# Fitting a minibinder to the sheet of a Sphingomonas adhesin domain

The surface this binder covers is a row of beta strands with loops along one edge. Alanines and serines fill much of the middle, while aspartates, arginines and other polar residues stand around them. It belongs to a putative auto-transporter adhesin head GIN domain-containing protein from Sphingomonas, and the sequence here may represent just one domain.

Target sequence: MRNILLTTLAVVTLSVPATGAERVATPAFRSIQLMGGGRVTVRPGPVQRVTILTGSSAFTQMRVDRSGQLRIAACNNRCPRNYDLQILIEAPRLPDMAISGGGEIAVARGFAPESDVAAAIRGGGVIDALQVQTRTASAAISGGGVIKVRASSSLNAAIRGGGEVGYVGNPQVSSAISGGGGLRRLR

The binder has 87 residues and meets this surface mainly through its second and third helices.

Starting binder sequence: GIRYRLIDRDPDEDGNYAVSIELDASVTSEEIIRAWEDAVDEGVDPLRFIRVLMAEANRAFADDEEKRALVGATVSLLFERQDERAR

Folding the sequences together gives this model.
């Protein structure tokens, strides 16, 4: 008589995933809006690609809207305390860039010269596009952010509040500034 | 007021959402916001619209600092509208 009660112990292993890049599939986009923090690096590549280097799509929402803008909401209200978000975006041409609320977008070396770029900040944050040569740069700040651009022919700037637009080159500058912010030629 | 037109859209180029904007001295912030919303609904990139708007304001209002400031302040309101459209 073989009545062996085998208590099957189900081992639930809570695997902490190894820190690794998480590729996020997105439709094609032509501009980026970073909302609520995080750091985005934009570098050239033969095809468009979005990769979360630090963080997780479990906490960060990404959607491309009808106009072709990639919207990145850094925290979906369930993120850990001190959530660290770093995203790599690769594209054949430099997308236009916006920050809402805070965060950083930095352009890596290697983009071919661009005819036009737009950079916009609402609230705080930094957009650093010094590594790309542009002919015309348009920069808009509402709040206390910083935009840095390299422009050879024309710089259009609108600043409301205490923000700063820094530029390299000798462009013709057209500006509308309201508040304590300003434009500064860096070189 | 404000008028915009879609210029030379080519699906194979990043410029397929090209837009031109004309401003005159009667323009209001409300007109600019409505034009921006309409253009975005047609597939114009919101930042490209802002780029062209700022350039036209600097051209059309070169000697009118008050109107340039109106456009600059309106750009701040456009950012709020972008957030609202993200729902």
């Amino acid at each position: 008589m073989r009545n062996i009660l085998l208590t099957t112990l189900a081992v639930v292993t809570l695997s902490v995933p190894a820190t690794g890049a998480e590729r996020v599939a997105t439709p094609a986009f032509r501009s980026i809006q970073l909302m609520g923090g995080g750091r985005v690096t934009v570098r050239p590549g033969p095809v468009q690609r979005v990769t979360i280097l630090t963080g997780s799509s479990a906490f960060t929402q990404m959607r491309v809207d009808r106009s072709g803008q990639l919207r990145i909401a850094a925290c979906n209200n369930r993120c850990p305390r001190n959530y660290d978000l770093q995203i790599l975006i690769e594209a054949p041409r430099l997308p236009d860039m916006a920050i809402s609320g805070g965060g950083e977008i930095a352009v890596a070396r290697g983009f071919a010269p661009e005819s036009d770029v737009a950079a916009a900040i609402r609230g705080g944050g930094v957009i650093d596009a010094l590594q790309v040569q542009t002919r015309t740069a348009s920069a808009a700040i509402s709040g206390g952010g910083v935009i840095k651009v390299r422009a050879s022919s024309s710089l259009n700037a609108a600043i409301r509040g205490g923000g700063e637009v820094g530029y390299v080159g000798n462009p013709q500058v057209s500006s509308a500034i309201s508040g304590g912010g300003g434009l500064r030629r860096l070189r | 007021g404000i008028r915009y037109r879609l210029i030379d859209r080519d699906p194979d180029e990043d410029g397929n959402y090209a837009v031109s904007i004309e401003l005159d001295a009667s323009v209001t912030s409300e007109e600019i916001i409505r034009a921006w919303e309409d253009a975005v609904d047609e597939g114009v990139d919101p930042l490209r619209f802002i780029r062209v708007l700022m350039a036209e304001a600097n051209r059309a209002f070169a000697d009118d600092e008050e109107k340039r400031a109106l456009v600059g302040a309106t750009v701040s309101l456009l950012f709020e509208r972008q957030d609202e459209r993200a729902r």

Each step makes one or more changes to the binder and compares the variant with the current lead, the best design up to that point. All the structures and outcomes come from computational predictions of the interface, and none is an experimental measurement.

## Helix 2 along the strands

Step 1. What does Leu47Lys do in helix 2?

Prediction: The variant is predicted to bind far more weakly, so the starting design remains the current lead.

The binder's Leu47 rests against target Asp96, Met97 and Ala98. With lysine there, the binder cannot be placed reliably on the target. A nearby aspartate might look like a good partner, but the likely problem is the cost of burying a charge where a hydrophobic side chain fits.

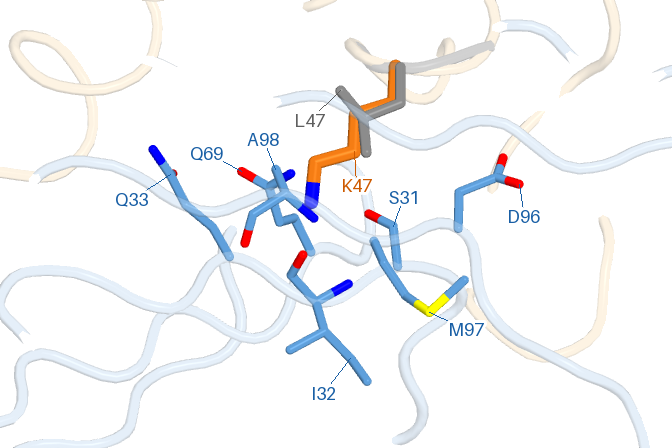
Leu47Lys is overlaid on the earlier pose near target Asp96, Met97 and Ala98, with the old side chain gray, the new one orange and target residues blue. Dashes in these pictures mark polar contacts in a single prediction; the text follows the consensus of the predictions, so the two can differ.

Step 2. How does Asn58Ala fare, farther along the same helix?

Prediction: This change is expected to enhance affinity greatly, and it is carried forward.

The binder's Asn58 hydrogen-bonds to target Asn156 and lies against Ser174, whereas alanine only grazes them. Elsewhere, binder Gln82 gains a hydrogen bond to target Gln33. Alanine favors a helix, and its small size may let the binder settle better. An interface hydrogen bond does not always repay the cost of stripping water from its partners.

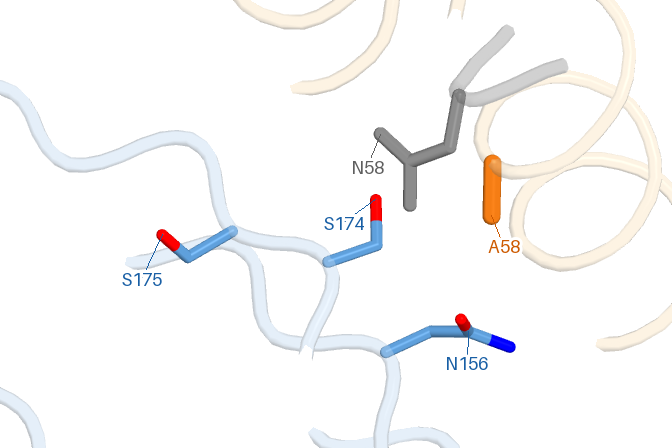
Asn58Ala is shown beside target Asn156, Ser174 and Ser175.

## The helices and their neighboring loops

Step 3. What happens with Val44Trp + Arg68Tyr, in a loop and helix 3?

Prediction: Predicted binding is reduced, and neither change is kept.

Binder position 44 only brushes target Ser67 with either side chain. Binder Arg68 hydrogen-bonds to the backbone of target Ser175; tyrosine instead bonds to the backbones of Ala157 and Ser174 and lies along Ser174, Ser175 and Ala176. Meanwhile, binder Met54 loses contact with target Ala140. The new contacts may come at the expense of fit elsewhere, though the effects of the two changes cannot be separated.

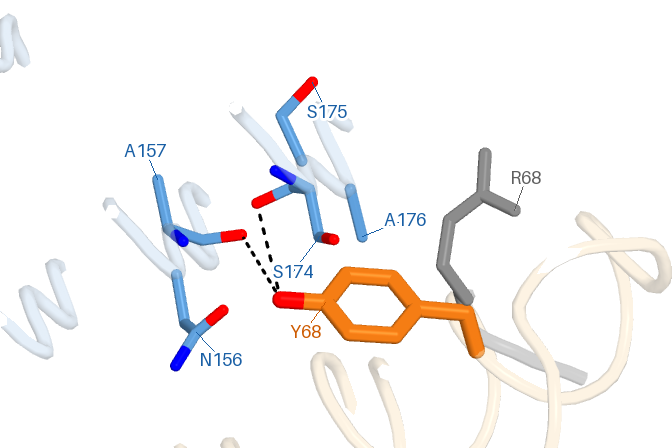
Arg68Tyr is shown with target Ala157, Ser174, Ser175 and Ala176.

Step 4. What is the effect of Leu47Ile in helix 2?

Prediction: It is expected to reduce affinity sharply, so leucine stays.

Isoleucine keeps the contact with target Ala98 but loses those with Asp96 and Met97. It is as large as leucine and similarly hydrophobic, but it branches closer to the backbone. Taken with the lysine result, this suggests that the site selects for shape as well as nonpolar character.

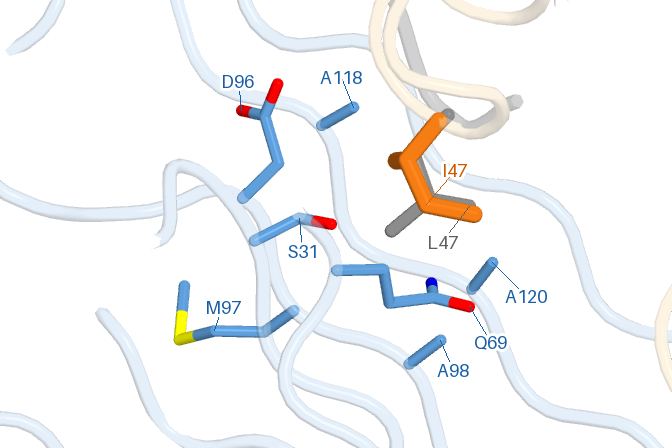
Leu47Ile is shown near target Asp96, Met97 and Ala98.

Step 5. How does Asp14Pro + Arg51Lys, in a loop and helix 2, compare?

Prediction: The pair is predicted to bind more tightly and becomes the current lead.

Like the arginine, binder Lys51 forms salt bridges with target Asp96 and Asp116 and contacts Ala118, though it gives up Val117. Binder Asp14 skims target Arg30, while proline has no lasting target contact. Its binder neighbors now engage Arg30, Glu13 through a salt bridge and Asn16 through a hydrogen bond. Proline may hold the loop in a useful shape, but either change could account for the gain.

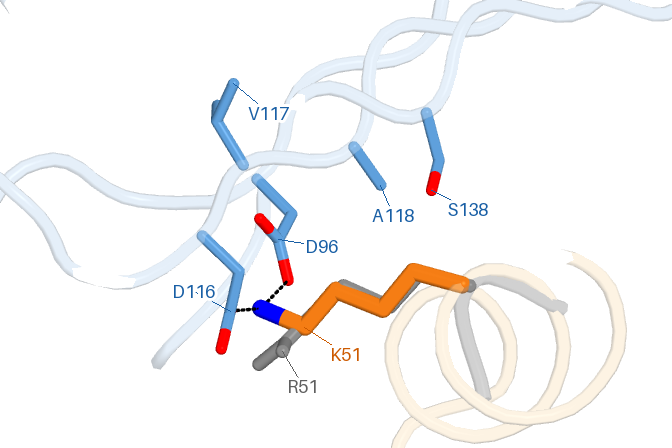
Arg51Lys is shown with target Asp96, Asp116, Val117 and Ala118.

Step 6. What does Ala55Ser do in helix 2?

Prediction: Predicted binding is essentially unchanged, and the current lead keeps alanine.

The binder's Ala55 scarcely reaches target Asn156, and serine adds a hydrogen bond to it. The hydroxyl probably trades a bond with water for a similar bond with the target, leaving little net gain.

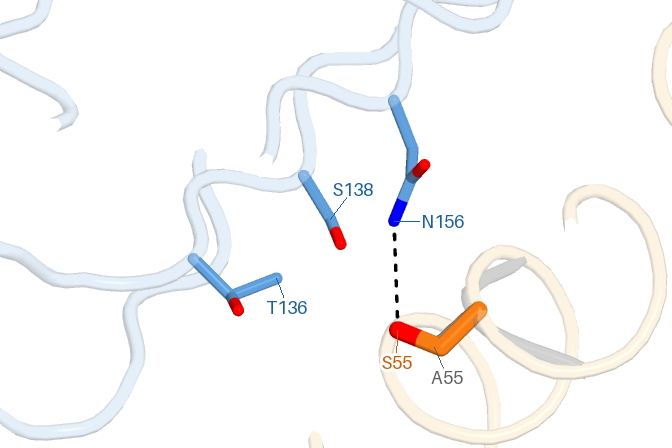
Ala55Ser is shown beside target Thr136, Ser138 and Asn156.

Step 7. What about Leu47Lys + Ala55Phe, both in helix 2?

Prediction: This variant is predicted to bind much more weakly and is set aside.

In the current lead, Leu47 sits against target Asp96, Met97 and Ala98, and Ala55 lightly touches target Asn156. The variant has no dependable bound arrangement from which to read contacts. Leu47Lys has that effect alone, so this step says little about phenylalanine except that it does not rescue the lysine.

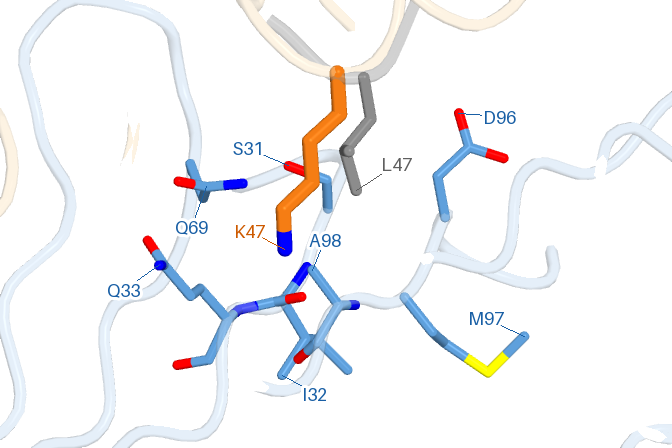
Leu47Lys is superimposed on the earlier pose, with target Asp96, Met97 and Ala98 nearby.

## The polar rim

Step 8. What follows from Arg68Lys + Gln82Asp in helix 3?

Prediction: Expected affinity stays about the same, and the pair is not adopted.

Binder Lys68 lacks arginine's hydrogen bond to the target Ser175 backbone and only skims that strand. Binder Asp82 exchanges glutamine's hydrogen bonds to target Gln33 and Gln69 for a salt bridge with Arg71. A close approach of like charges, binder Asp45 and target Asp96, also disappears. These gains and losses may roughly cancel.

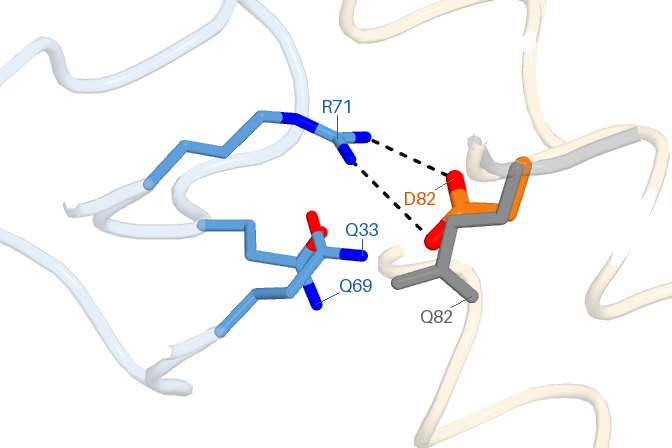
Gln82Asp is shown with target Gln33, Gln69 and Arg71.

Step 9. How does Glu42Gln + Ala55Gln fare, in helices 1 and 2?

Prediction: Predicted binding is about unchanged, so the current lead stands.

Binder position 42 loses its faint contact with target Arg66. Position 55 goes from brushing target Asn156 to resting on Thr136. Elsewhere, binder Lys51 gains contact with target Val117, and binder Asn16 loses its hydrogen bond to target Arg30. As with serine, position 55 seems to accept a polar side chain without clear benefit.

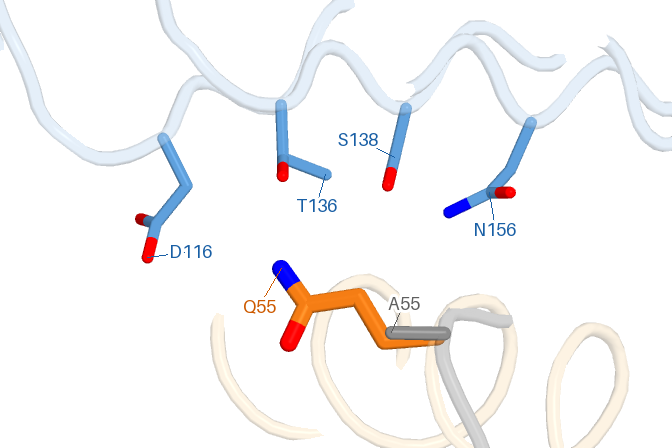
Ala55Gln is shown near target Thr136, Ser138 and Asn156.

Step 10. What does Arg48Asn do in helix 2?

Prediction: It is expected to leave affinity much as it is, and arginine stays.

The binder's Arg48 lies close to another positive charge, target Arg30. Asparagine removes that pairing and just reaches target Asp96, but the salt bridge between binder Glu13 and target Arg30 is also lost. Any relief from repulsion may be offset by that missing attraction.

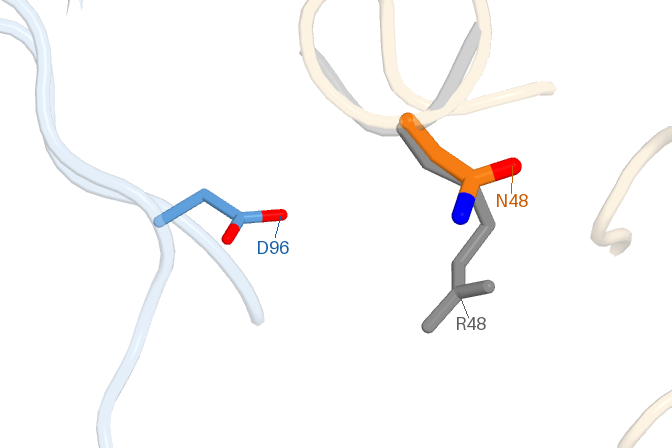
Arg48Asn is shown beside target Asp96.

## Helices 2 and 3 across the central strands

Step 11. What happens with Arg68Leu + Phe79Lys in helix 3?

Prediction: Predicted binding is greatly reduced, and both changes are dropped.

In the current lead, Phe79 covers target Ala120, Arg122 and Ala140, while binder Arg68 bonds to the backbone of target Ser175. The variant finds no convincing position on the target. Lysine would bring a positive charge onto a nonpolar patch beside an arginine, which is a plausible cause, but the leucine could contribute too.

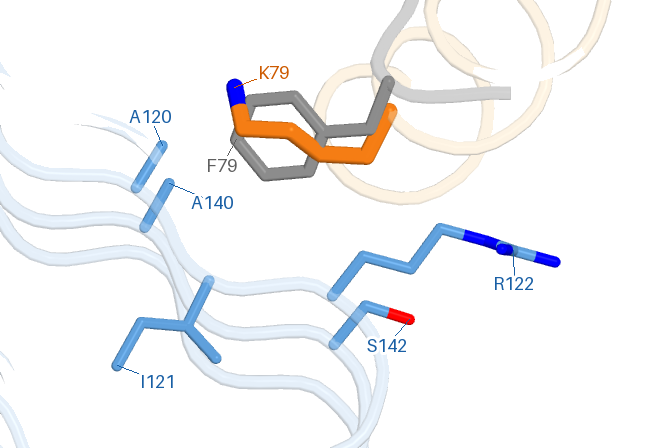
Phe79Lys is shown with target Ala120, Arg122 and Ala140.

Step 12. How does Val44Tyr + Phe79Trp, in a loop and helix 3, compare?

Prediction: The pair is expected to reduce affinity and is not kept.

Binder Tyr44, like valine, hardly meets target Ser67. Binder Trp79 retains target Ala120 and Arg122, loses Ala140, and reaches Ala98 and Ile121, hydrogen-bonding to the latter's backbone. Binder Val75 also gains contact with target Ala158, and binder Ser76 and Glu80 engage target Arg160.

In helix 2, however, Lys51 loses packing against target Asp96, and binder Met54 against target Ser138 and Ala140. The larger ring may favor one helix at the other's expense, although this pair does not isolate it.

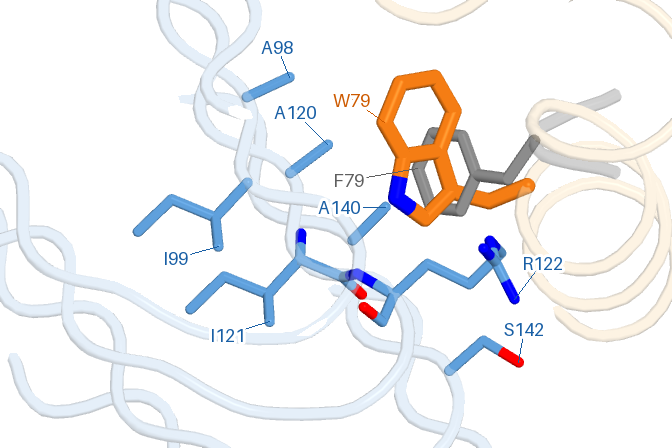
Phe79Trp is shown among target Ala98, Ala120, Ile121 and Arg122.

Step 13. What is the effect of Lys51Ala in helix 2?

Prediction: The variant is predicted to bind far more weakly, so lysine stays.

Alanine gives up the salt bridges to target Asp96 and Asp116 and touches Ser138 instead. The binder shifts: its Arg48 pairs with target Asp96 and its Ala55 meets target Asn156, but its Leu47 leaves target Asp96 and Met97, and its Glu13 loses the salt bridge to target Arg30. A long, positive side chain at position 51 appears to anchor the helix at this acidic patch.

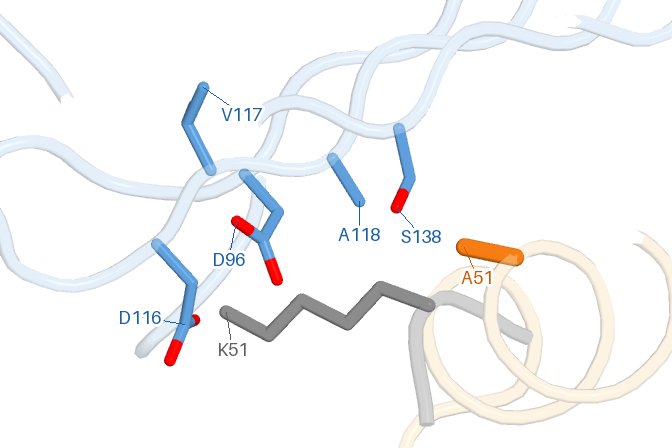
Lys51Ala is shown with target Asp96, Asp116 and Ser138.

Step 14. What does Phe79Leu do in helix 3?

Prediction: Predicted binding is improved, and this variant becomes the current lead.

Leucine holds on to target Ala120 and Arg122 but no longer reaches Ala140. Binder Met54 also loses that alanine, and binder Gln82 loses its hydrogen bond to target Gln33, while binder Glu13 gains packing against target Arg30. These contacts do not readily explain the improvement. A smaller nonpolar side chain may simply sit more comfortably here.

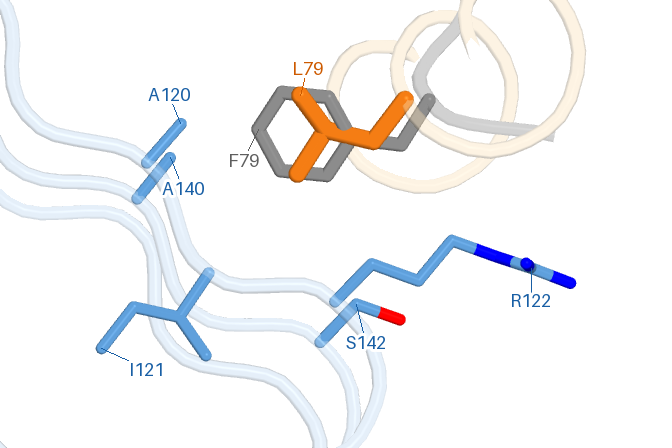
Phe79Leu is shown near target Ala120, Arg122 and Ala140.

## The edge loop and the middle of helix 2

Step 15. What comes of Glu13Trp + Asp45Gln, both in binder loops?

Prediction: Predicted binding is roughly unchanged, and the current lead is retained.

Tryptophan replaces the salt bridge to target Arg30 with packing across Ala28, Phe29, Arg30 and Gly68. Binder Gln45 also rests on that arginine, giving up aspartate's hydrogen bond to target Ser31 and its proximity to the negative Asp96. This edge seems to accept different chemistries about equally, though opposing effects could be hidden within the pair.

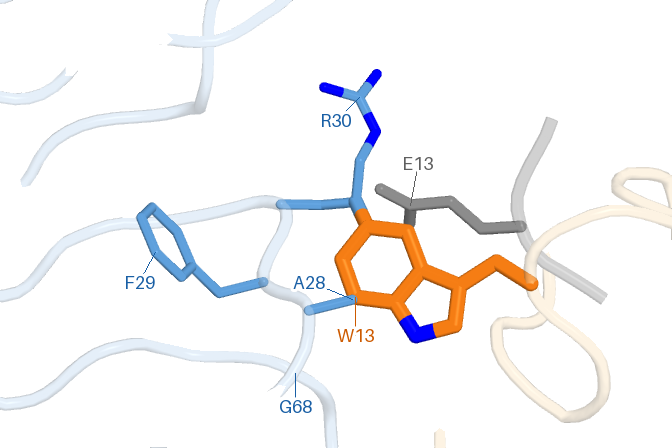
Glu13Trp is shown with target Ala28, Phe29, Arg30 and Gly68.

Step 16. How does Met54Tyr fare in helix 2?

Prediction: This change is expected to reduce affinity greatly, so methionine stays.

The binder's Met54 lies across target Ser138, Asn156, Ala157 and Ala158. Tyrosine keeps only Ser138 and Asn156, and the binder moves. Helix 3 gains contacts with target Ala140, Ala158 and Arg160, while binder Glu13 and Asn16 lose contacts with target Arg30. Flexible methionine probably follows the sheet in a way that a rigid ring cannot.

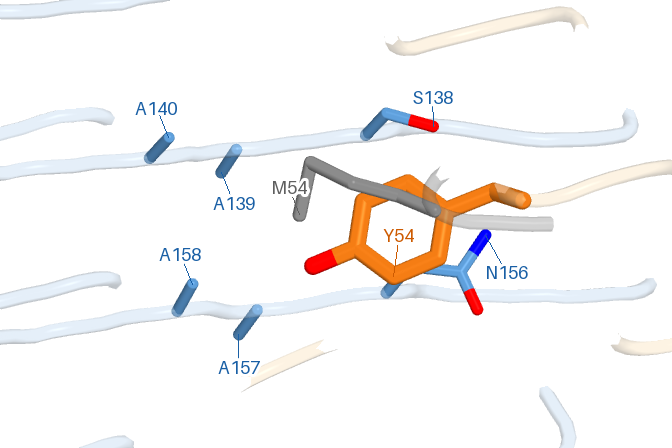
Met54Tyr is shown against target Ser138, Asn156, Ala157 and Ala158.

## The whole interface

The best design overall comes from step 14 and carries Asp14Pro + Arg51Lys + Asn58Ala + Phe79Leu. It is predicted to bind far more tightly than the start, and its interface is modelled with confidence.

Final binder sequence: GIRYRLIDRDPDEPGNYAVSIELDASVTSEEIIRAWEDAVDEGVDPLRFIKVLMAEAARAFADDEEKRALVGATVSLLLERQDERAR

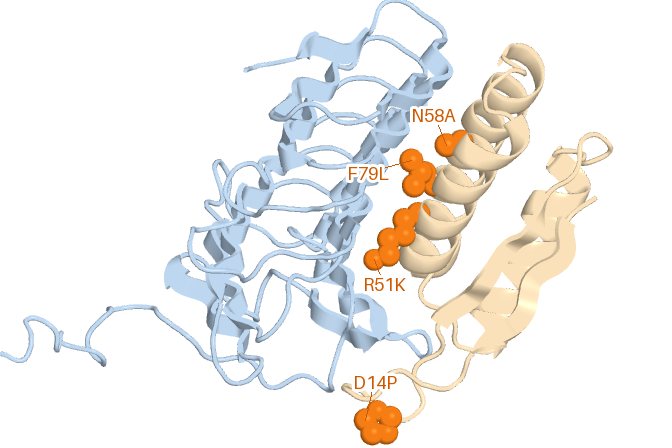
The final complex is shown with the target pale blue, the binder pale orange and the side chains that differ from the start as orange spheres.

The predictions favor an interface carried by binder positions 47, 51, 54 and 79. Three of these call for nonpolar side chains shaped to the alanine-rich sheet: leucine at 47, methionine at 54 and leucine in preference to phenylalanine at 79. Position 51 calls for a long, positive side chain that reaches target Asp96 and Asp116, with lysine favored when accompanied by binder Pro14. At binder position 58, small alanine is strongly preferred to asparagine.

Around this core, binder positions 13, 42, 45, 48, 55 and 82 tolerate some substitutions with little predicted effect, though several are tested only in pairs. The predictions argue against lysine or isoleucine at 47, alanine at 51 and tyrosine at 54. With less certainty, because the changes come in pairs, they also disfavor lysine or tryptophan at 79, large aromatics at 44, and tyrosine or leucine at 68. On this sheet, they favor side chains that let both helices sit well over bulkier ones that merely add contacts.